Client: A phenylalanine lies just past a run of charged residues on a helix of my target, 5-carboxymethyl-2-hydroxymuconate isomerase from Paraglaciecola. My antibody Fv is modelled against it.

Target: MPHCIIEYSKTLENKLSIKELVSLVHGSVFASELFDESSIKTRAIEFTHYQTGLSDSPFIHITLKILQGRDHQQKKDLTKLVSDKVSEFLQPPVSLTIEVVDIEKVSYKKRVIE

Starting Fv: VH: QVQLVQSGAEVKKPGASVKVSCKASGYNFKYYNLNWVRQAPGQGLEWMGWIYAFLGKTNYAQKVQGRVTMTADTSTSTAYMDLRSLRSDDTAVYYCARNRVFINGTYIRGLDVWGQGTTVTVSS VL: DIVMTQTPLSLSVTPGQPASISCKSSQSVVDSDGDTYLYWYLQKPGQPPQLLIYEVSKRFSGVPDRFSGSGSGTDFTLKISRVEAEDVGIYYCMQNLQLPYTFGQGTKVEIK

The predicted pose of the binder on its target:
Amino acid sequence: MPHCIIEYSKTLENKLSIKELVSLVHGSVFASELFDESSIKTRAIEFTHYQTGLSDSPFIHITLKILQGRDHQQKKDLTKLVSDKVSEFLQPPVSLTIEVVDIEKVSYKKRVIE
Amino acid sequence: QVQLVQSGAEVKKPGASVKVSCKASGYNFKYYNLNWVRQAPGQGLEWMGWIYAFLGKTNYAQKVQGRVTMTADTSTSTAYMDLRSLRSDDTAVYYCARNRVFINGTYIRGLDVWGQGTTVTVSS
Amino acid sequence: DIVMTQTPLSLSVTPGQPASISCKSSQSVVDSDGDTYLYWYLQKPGQPPQLLIYEVSKRFSGVPDRFSGSGSGTDFTLKISRVEAEDVGIYYCMQNLQLPYTFGQGTKVEIK
């Protein structure tokens, strides 16, 4: 089930709503039609100490952890959709990167406690 | 079945406002951008802007900036385009269209589904 | 703004003969990953536009294989190998690499 993890430069909090960024990534992953919305878990963590190449440009890095078994084209299309959606809301400069990481099925456990 | 159904034709005088609605069905409306595109009589297509309903975020073409407001009601899956201070050159057919969708497992960035169009006539 | 220029603006074609439409962009419509955001639409008489070709050359669902797209960078072509009566209408290229999204002027295709 998708775990969507947003790592970002803390200075971006002055320029955009992180709550909206989380919602945007969440909605984008749902819009891929690959997952039930109830299975998607999205969160963000800020970084106060960072360096991006030769500049001080802020960054956003999004890791989409999904159960193994999706093919390369599905993963590529998922990153493309998320990138497209997020970038429409960003003001330059910002480094935006997205990756998909497989979750090993045999070592993943999900339980809903009600 | 994905559908966009628009409100009916409008006749307006210069200086008035018009509000066109676009009701979506067959997909989760709030997570997709809804675009507005207009076409003056005998002319080409002109993009006016989009709304992302989930966050209420908009982007407007410069030509209509300041005169247009795009809104959405996620509870009714309906988008609205309000164009103010109408001029005779605002006479056009106004379309809503969605983009950035998956269809049959393929990501399509283009405008895949269009409404039927709403004719707005601005005349004195 | 990226200006999209179509030629010709009008075509009159004998049924069963080929047609070709050019679209040129004022700047590249290719993103940093090498993906090209060039689309073709058909607006049949009295109808809204409908998507024909996405990403230069990929046919949208239900589009006959007599439609083909090609090109790269700033120069793009839509070809209809054998024009049929149902193909009449106005063809538009469009880019959505950047805002504002922009369309070509349109090419009207008619049957002789």

Consultant: That is F89. All structures and binding changes here are computed predictions, not observations. H: and L: mark the antibody's heavy and light chains, each numbered sequentially; unprefixed residues are the target's.

Client: Would a mutant with Y to R at position H:52 and L to V at H:55 be preferred over the parent sequence?

Consultant: No, the parent is predicted to bind far better. H:Y52 rests against L24 and F89, and H:L55 against E20 and L24. The mutant has no reliable pose, but a charge and a shorter side chain plausibly suit this greasy patch poorly.

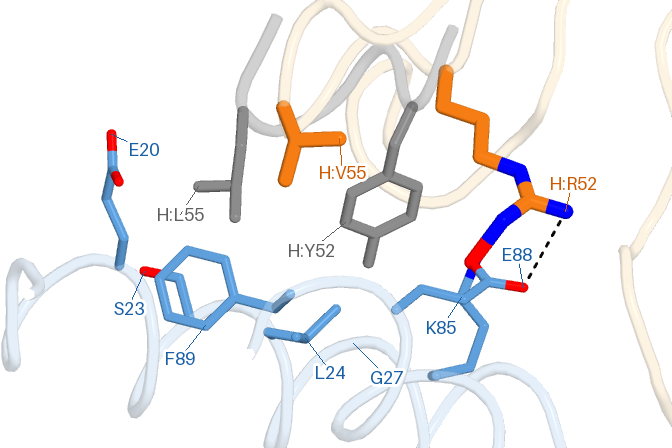
Edits H:Y52R and H:L55V near L24 and F89, with old side chains gray, new ones orange and target residues blue. Throughout, dashed lines are the polar contacts of just the one model drawn; the text counts only contacts that most of the models share.

Client: Do W to R at H:50 and Y to L at H:52 strengthen or weaken the complex?

Consultant: They weaken it greatly in the prediction, leaving its placement uncertain. H:W50 lies against E88 and F89, so the pair removes the aromatic rings around F89, a likely cost.

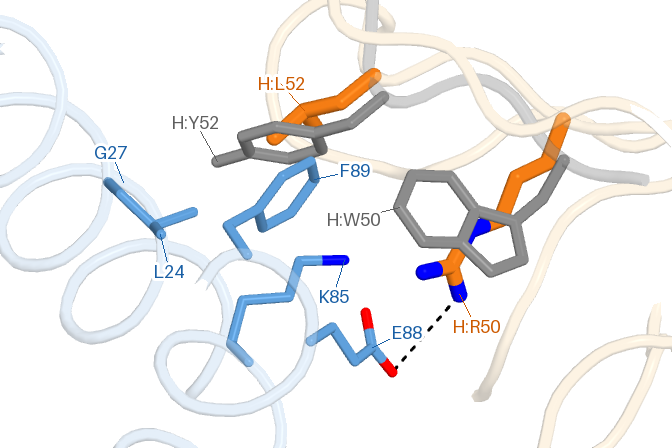
Edits H:W50R and H:Y52L near L24, E88 and F89.

Client: Do L to W at H:55 and D to A at L:35 damage the interface?

Consultant: Yes, predicted binding suffers. Tryptophan keeps leucine's contacts and reaches F89, but the salt bridges from H:K57 to E20 and L:D35 to K80 disappear. Extra packing apparently cannot repay them.

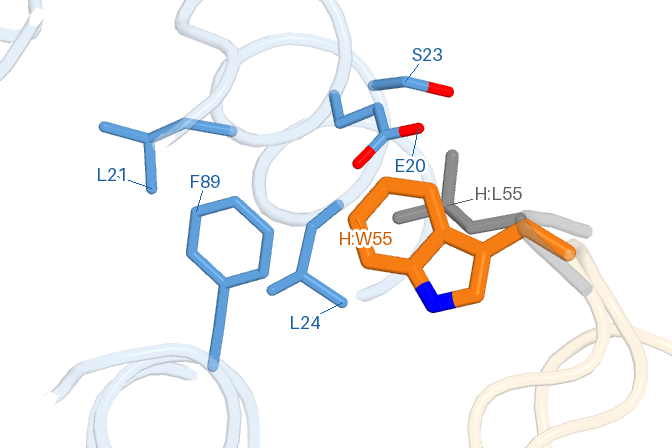
Edit H:L55W near E20, L24 and F89.

Client: Is Y to D at H:31 with N to Q at H:33 predicted to bind better?

Consultant: No, far worse, with no dependable pose. H:Y31 covers G27 and F30 and hydrogen-bonds to E37, which aspartate might repel. Glutamine may also disturb H:N33's hydrogen bonds to K85 and E88.

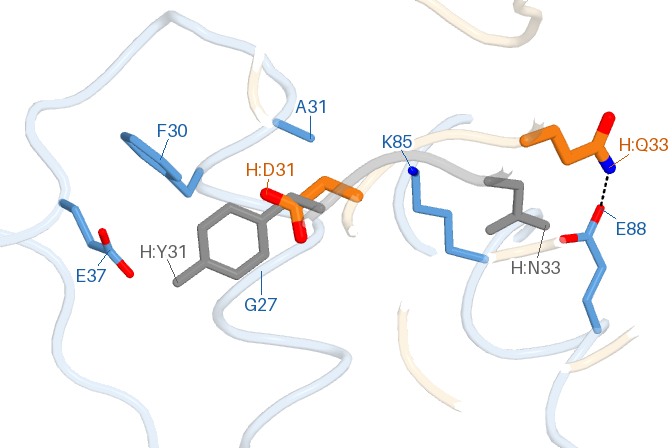
Edits H:Y31D and H:N33Q near F30, E37, K85 and E88.

Client: Do L to S at H:55 and Y to L at H:107 improve affinity?

Consultant: No, predicted affinity drops sharply, and the pose is unresolved. H:Y107 lies along D77, K80, L81 and D84, hydrogen-bonding to D84. Leucine cannot make that bond, and serine offers L24 little nonpolar surface.

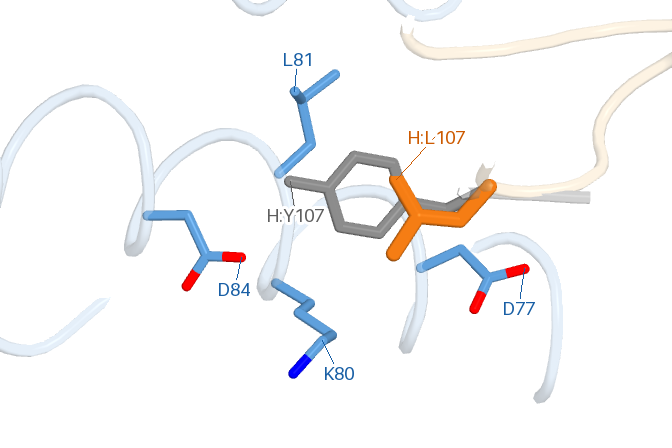
Edit H:Y107L near D77, K80, L81 and D84.

Client: Would K to V at H:57 with Y to D at H:107 be preferred?

Consultant: No, the parent is expected to bind far better. No trustworthy pose emerges, but valine cannot bridge to E20, and aspartate would face the like charges of D77 and D84.

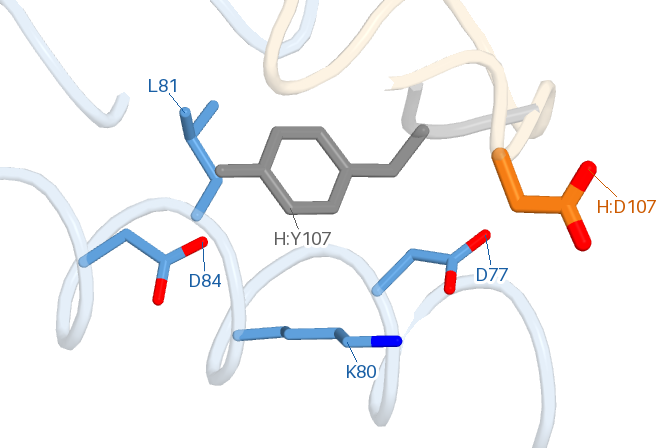
Edit H:Y107D, overlaid on the parent's pose, near D77, K80, L81 and D84.

Client: Do R to P at H:100 and Y to R at H:107 strengthen or weaken the complex?

Consultant: They weaken the modelled complex. Proline loses H:R100's packing along D84, K85 and E88 and its salt bridge to E88. Despite the nearby acids, H:R107 only grazes K80. A new bridge from L:D33 to K80 seems insufficient compensation.

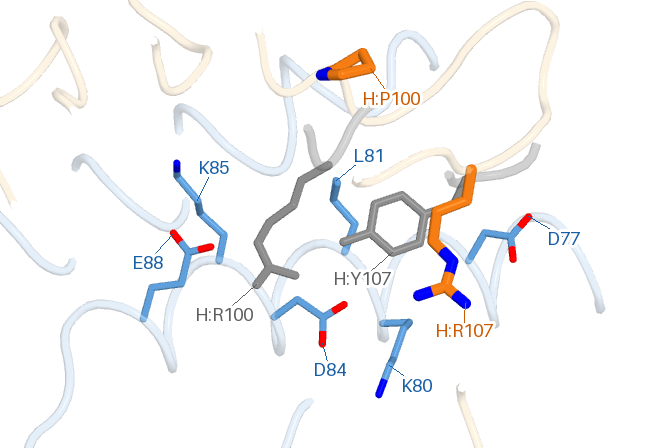
Edits H:R100P and H:Y107R near K80, D84 and E88.

Client: Do K to N at H:57 and G to N at H:105 damage the interface?

Consultant: Yes, predicted binding suffers badly, and no pose is convincing. Asparagine lacks lysine's charge for E20 and its reach along F89. H:G105 only brushes D77, but replacing glycine could strain its loop.

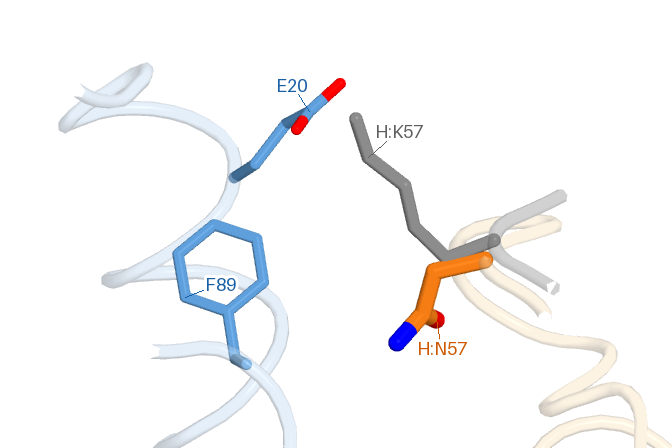
Edit H:K57N near E20 and F89.

Client: Is N to T at H:28 with F to M at H:102 predicted to bind better?

Consultant: Yes, predicted better, so this becomes the parent sequence. Threonine keeps the contact with F30. Methionine retains S32, D77 and L81 and adds L78, perhaps because it flexes to fit. Meanwhile H:R100 swaps its E88 bridge for one to E33. Neither edit can be credited alone.

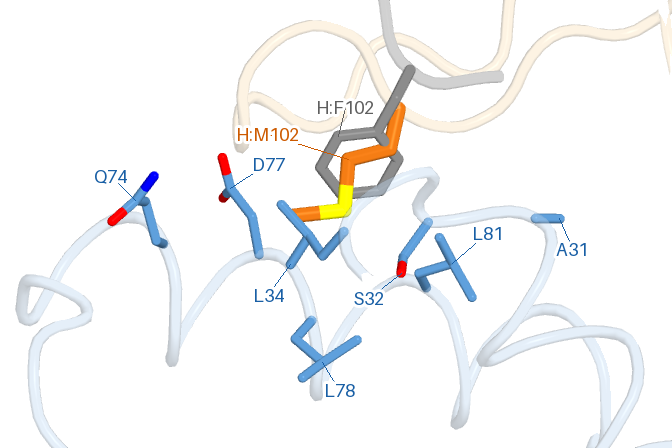
Edit H:F102M near S32, D77, L78 and L81.

Client: Do Y to H at H:32 and A to P at H:53 improve affinity?

Consultant: Yes, predicted affinity improves, and both carry forward. Histidine gives up tyrosine's hydrogen bond to E33 and most of its contact with A31; H:53 has no lasting target contact either way. The gain may be indirect: H:W50 now hydrogen-bonds to E88, and L:L99 and L:Y101 close against it, though H:R100 leaves E33.

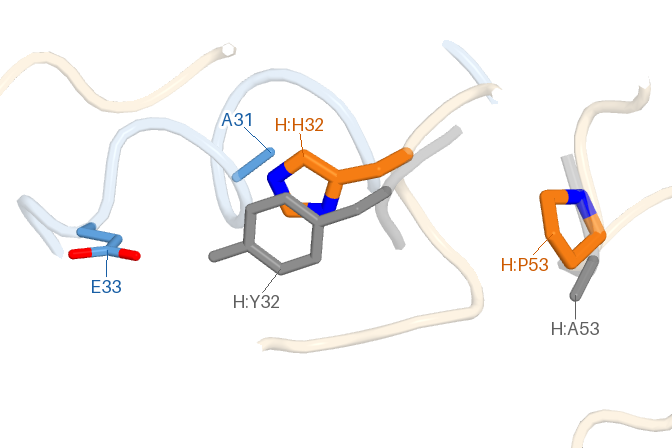
Edits H:Y32H and H:A53P, with target residues A31 and E33.

Client: Would V to A at H:101 with D to N at H:112 be preferred?

Consultant: Yes, it is predicted to bind better and becomes the parent sequence. Alanine loses valine's contacts with A31 and L81, and H:112 stays off the target, so direct contacts do not explain it. Elsewhere H:H32 settles against A31, and H:R100 takes over the E88 bridge from H:R109.

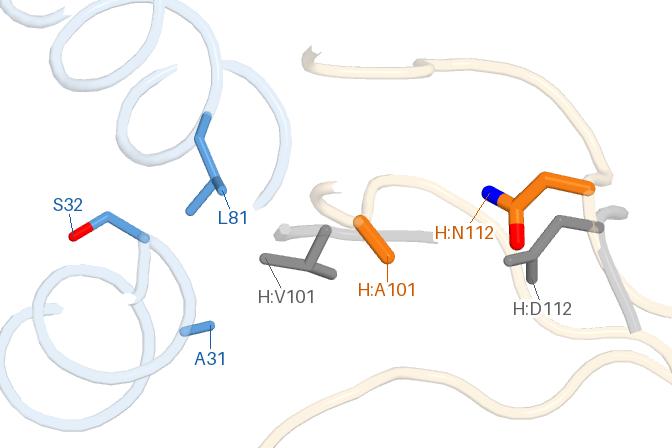
Edits H:V101A and H:D112N, with target residues A31, S32 and L81.

Client: Do R to G at H:100 and Y to D at L:37 strengthen or weaken the complex?

Consultant: Neither, by prediction, so the parent stays. Arginine's bonds to E88 and the D84 backbone vanish, as does L:Y37's hydrogen bond to D84. New hydrogen bonds from H:N33 to K85 and E88 may compensate.

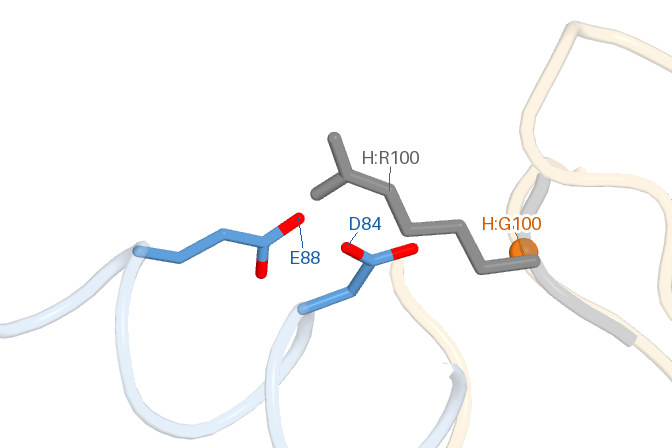
Edit H:R100G near D84 and E88.

Client: Do H to E at H:32 and F to L at H:54 damage the interface?

Consultant: No, predicted binding holds, though the parent stays. Glutamate only skims A31, where histidine packs, and either residue at H:54 just brushes S23. Both positions look peripheral here.

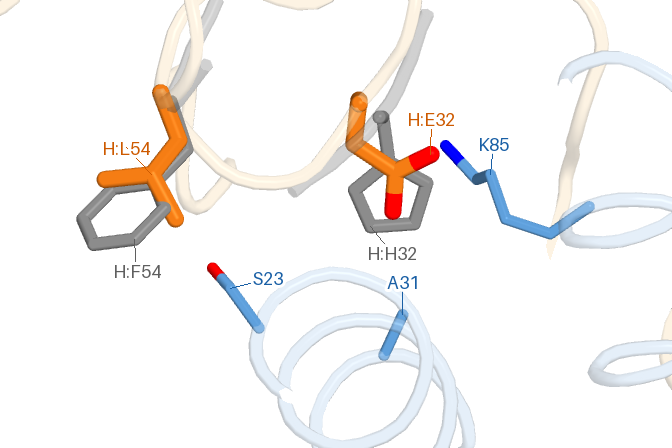
Edits H:H32E and H:F54L near S23, A31 and K85.

Client: Is K to Y at H:57 with Y to R at H:107 predicted to bind better?

Consultant: No, far worse. H:Y57 still touches F89, but trades the E20 salt bridge for a hydrogen bond. H:R107 keeps only K80, losing D77, L81 and D84. A flexible, charged chain seems a poor substitute for that ring.

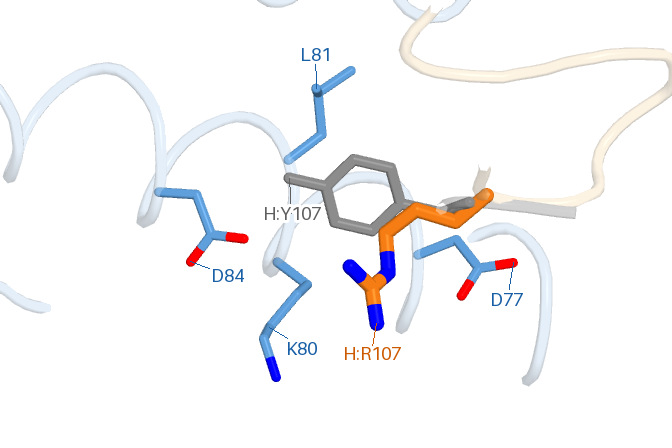
Edit H:Y107R near D77, K80, L81 and D84.

Client: Do Y to A at H:31 and N to G at H:33 improve affinity?

Consultant: No, predicted affinity drops. Alanine keeps F30 and the backbone hydrogen bond to K85, but loses G27 and E37. H:N33 makes little contact in this parent, so the missing ring is the likelier cause, although L:D35 also loses its K80 bridge.

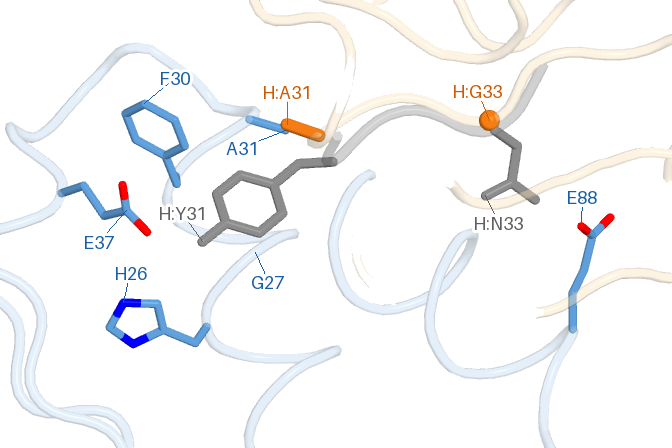
Edits H:Y31A and H:N33G near G27, F30, E37 and E88.

Client: Would W to G at H:50 with L to F at H:55 be preferred?

Consultant: No, the parent is predicted to bind better. Glycine abandons F89 and the hydrogen bond to E88. Phenylalanine adds S23 and L24, yet H:K57 loses its E20 bridge, as it does with tryptophan at H:55. Bulk there may displace the lysine.

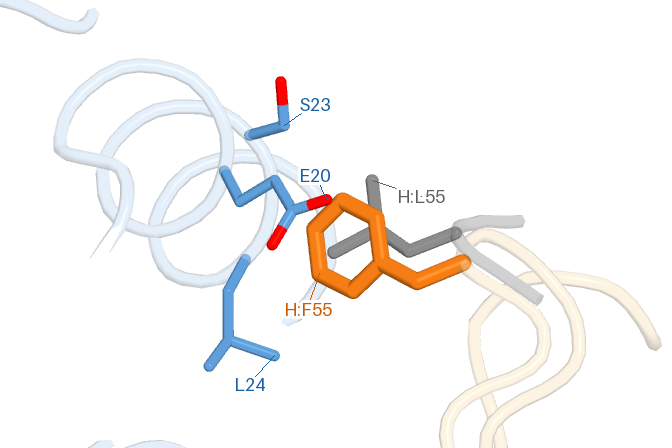
Edit H:L55F near E20, S23 and L24.

Client: Do K to H at H:30 and Y to D at H:107 strengthen or weaken the complex?

Consultant: They weaken it greatly in the model. H:K30 gives up only a glancing contact with E37, whereas H:D107 loses every tyrosine contact. Lost packing and repulsion from D77 and D84 probably dominate.

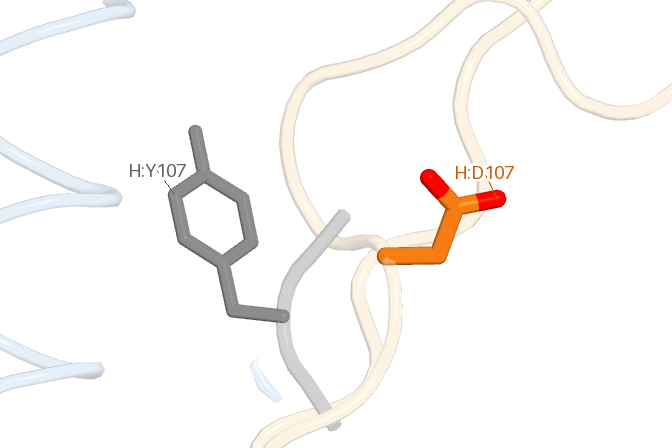
Edit H:Y107D, with the parent overlaid on the mutant's pose and no target residue drawn.

Client: Which design is best overall?

Consultant: The current parent, predicted to bind far better than the start, with a confidently modelled interface. It carries H:N28T, H:Y32H, H:A53P, H:V101A, H:F102M and H:D112N.

Final Fv: VH: QVQLVQSGAEVKKPGASVKVSCKASGYTFKYHNLNWVRQAPGQGLEWMGWIYPFLGKTNYAQKVQGRVTMTADTSTSTAYMDLRSLRSDDTAVYYCARNRAMINGTYIRGLNVWGQGTTVTVSS VL: DIVMTQTPLSLSVTPGQPASISCKSSQSVVDSDGDTYLYWYLQKPGQPPQLLIYEVSKRFSGVPDRFSGSGSGTDFTLKISRVEAEDVGIYYCMQNLQLPYTFGQGTKVEIK

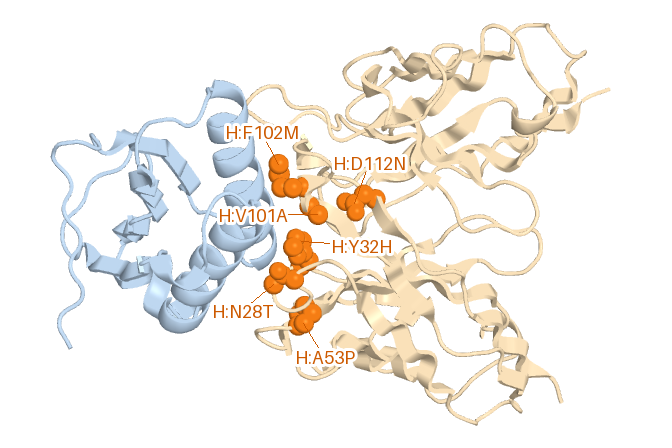
The final complex, with the target pale blue, the binder pale orange and side chains differing from the start as orange spheres.

Client: What does this target want from a binder?

Consultant: The predictions favor aromatic side chains that both pack and hydrogen-bond: H:Y107 along the helix from D77 to D84, H:Y31 at F30 and E37, and H:W50 at E88 and F89, with H:Y52 covering L24 and F89. They also favor opposite charges, H:K57 for E20 and L:D35 for K80, a medium hydrophobic residue at H:55, and flexible methionine at H:102 beside L81. H:32, H:54, L:37 and even H:100 can tolerate some change.

They disfavor shrinking or charging those aromatics, especially H:Y107, removing the charge at H:57, and bulky rings at H:55. Because the edits come in pairs, each single-position preference remains an inference.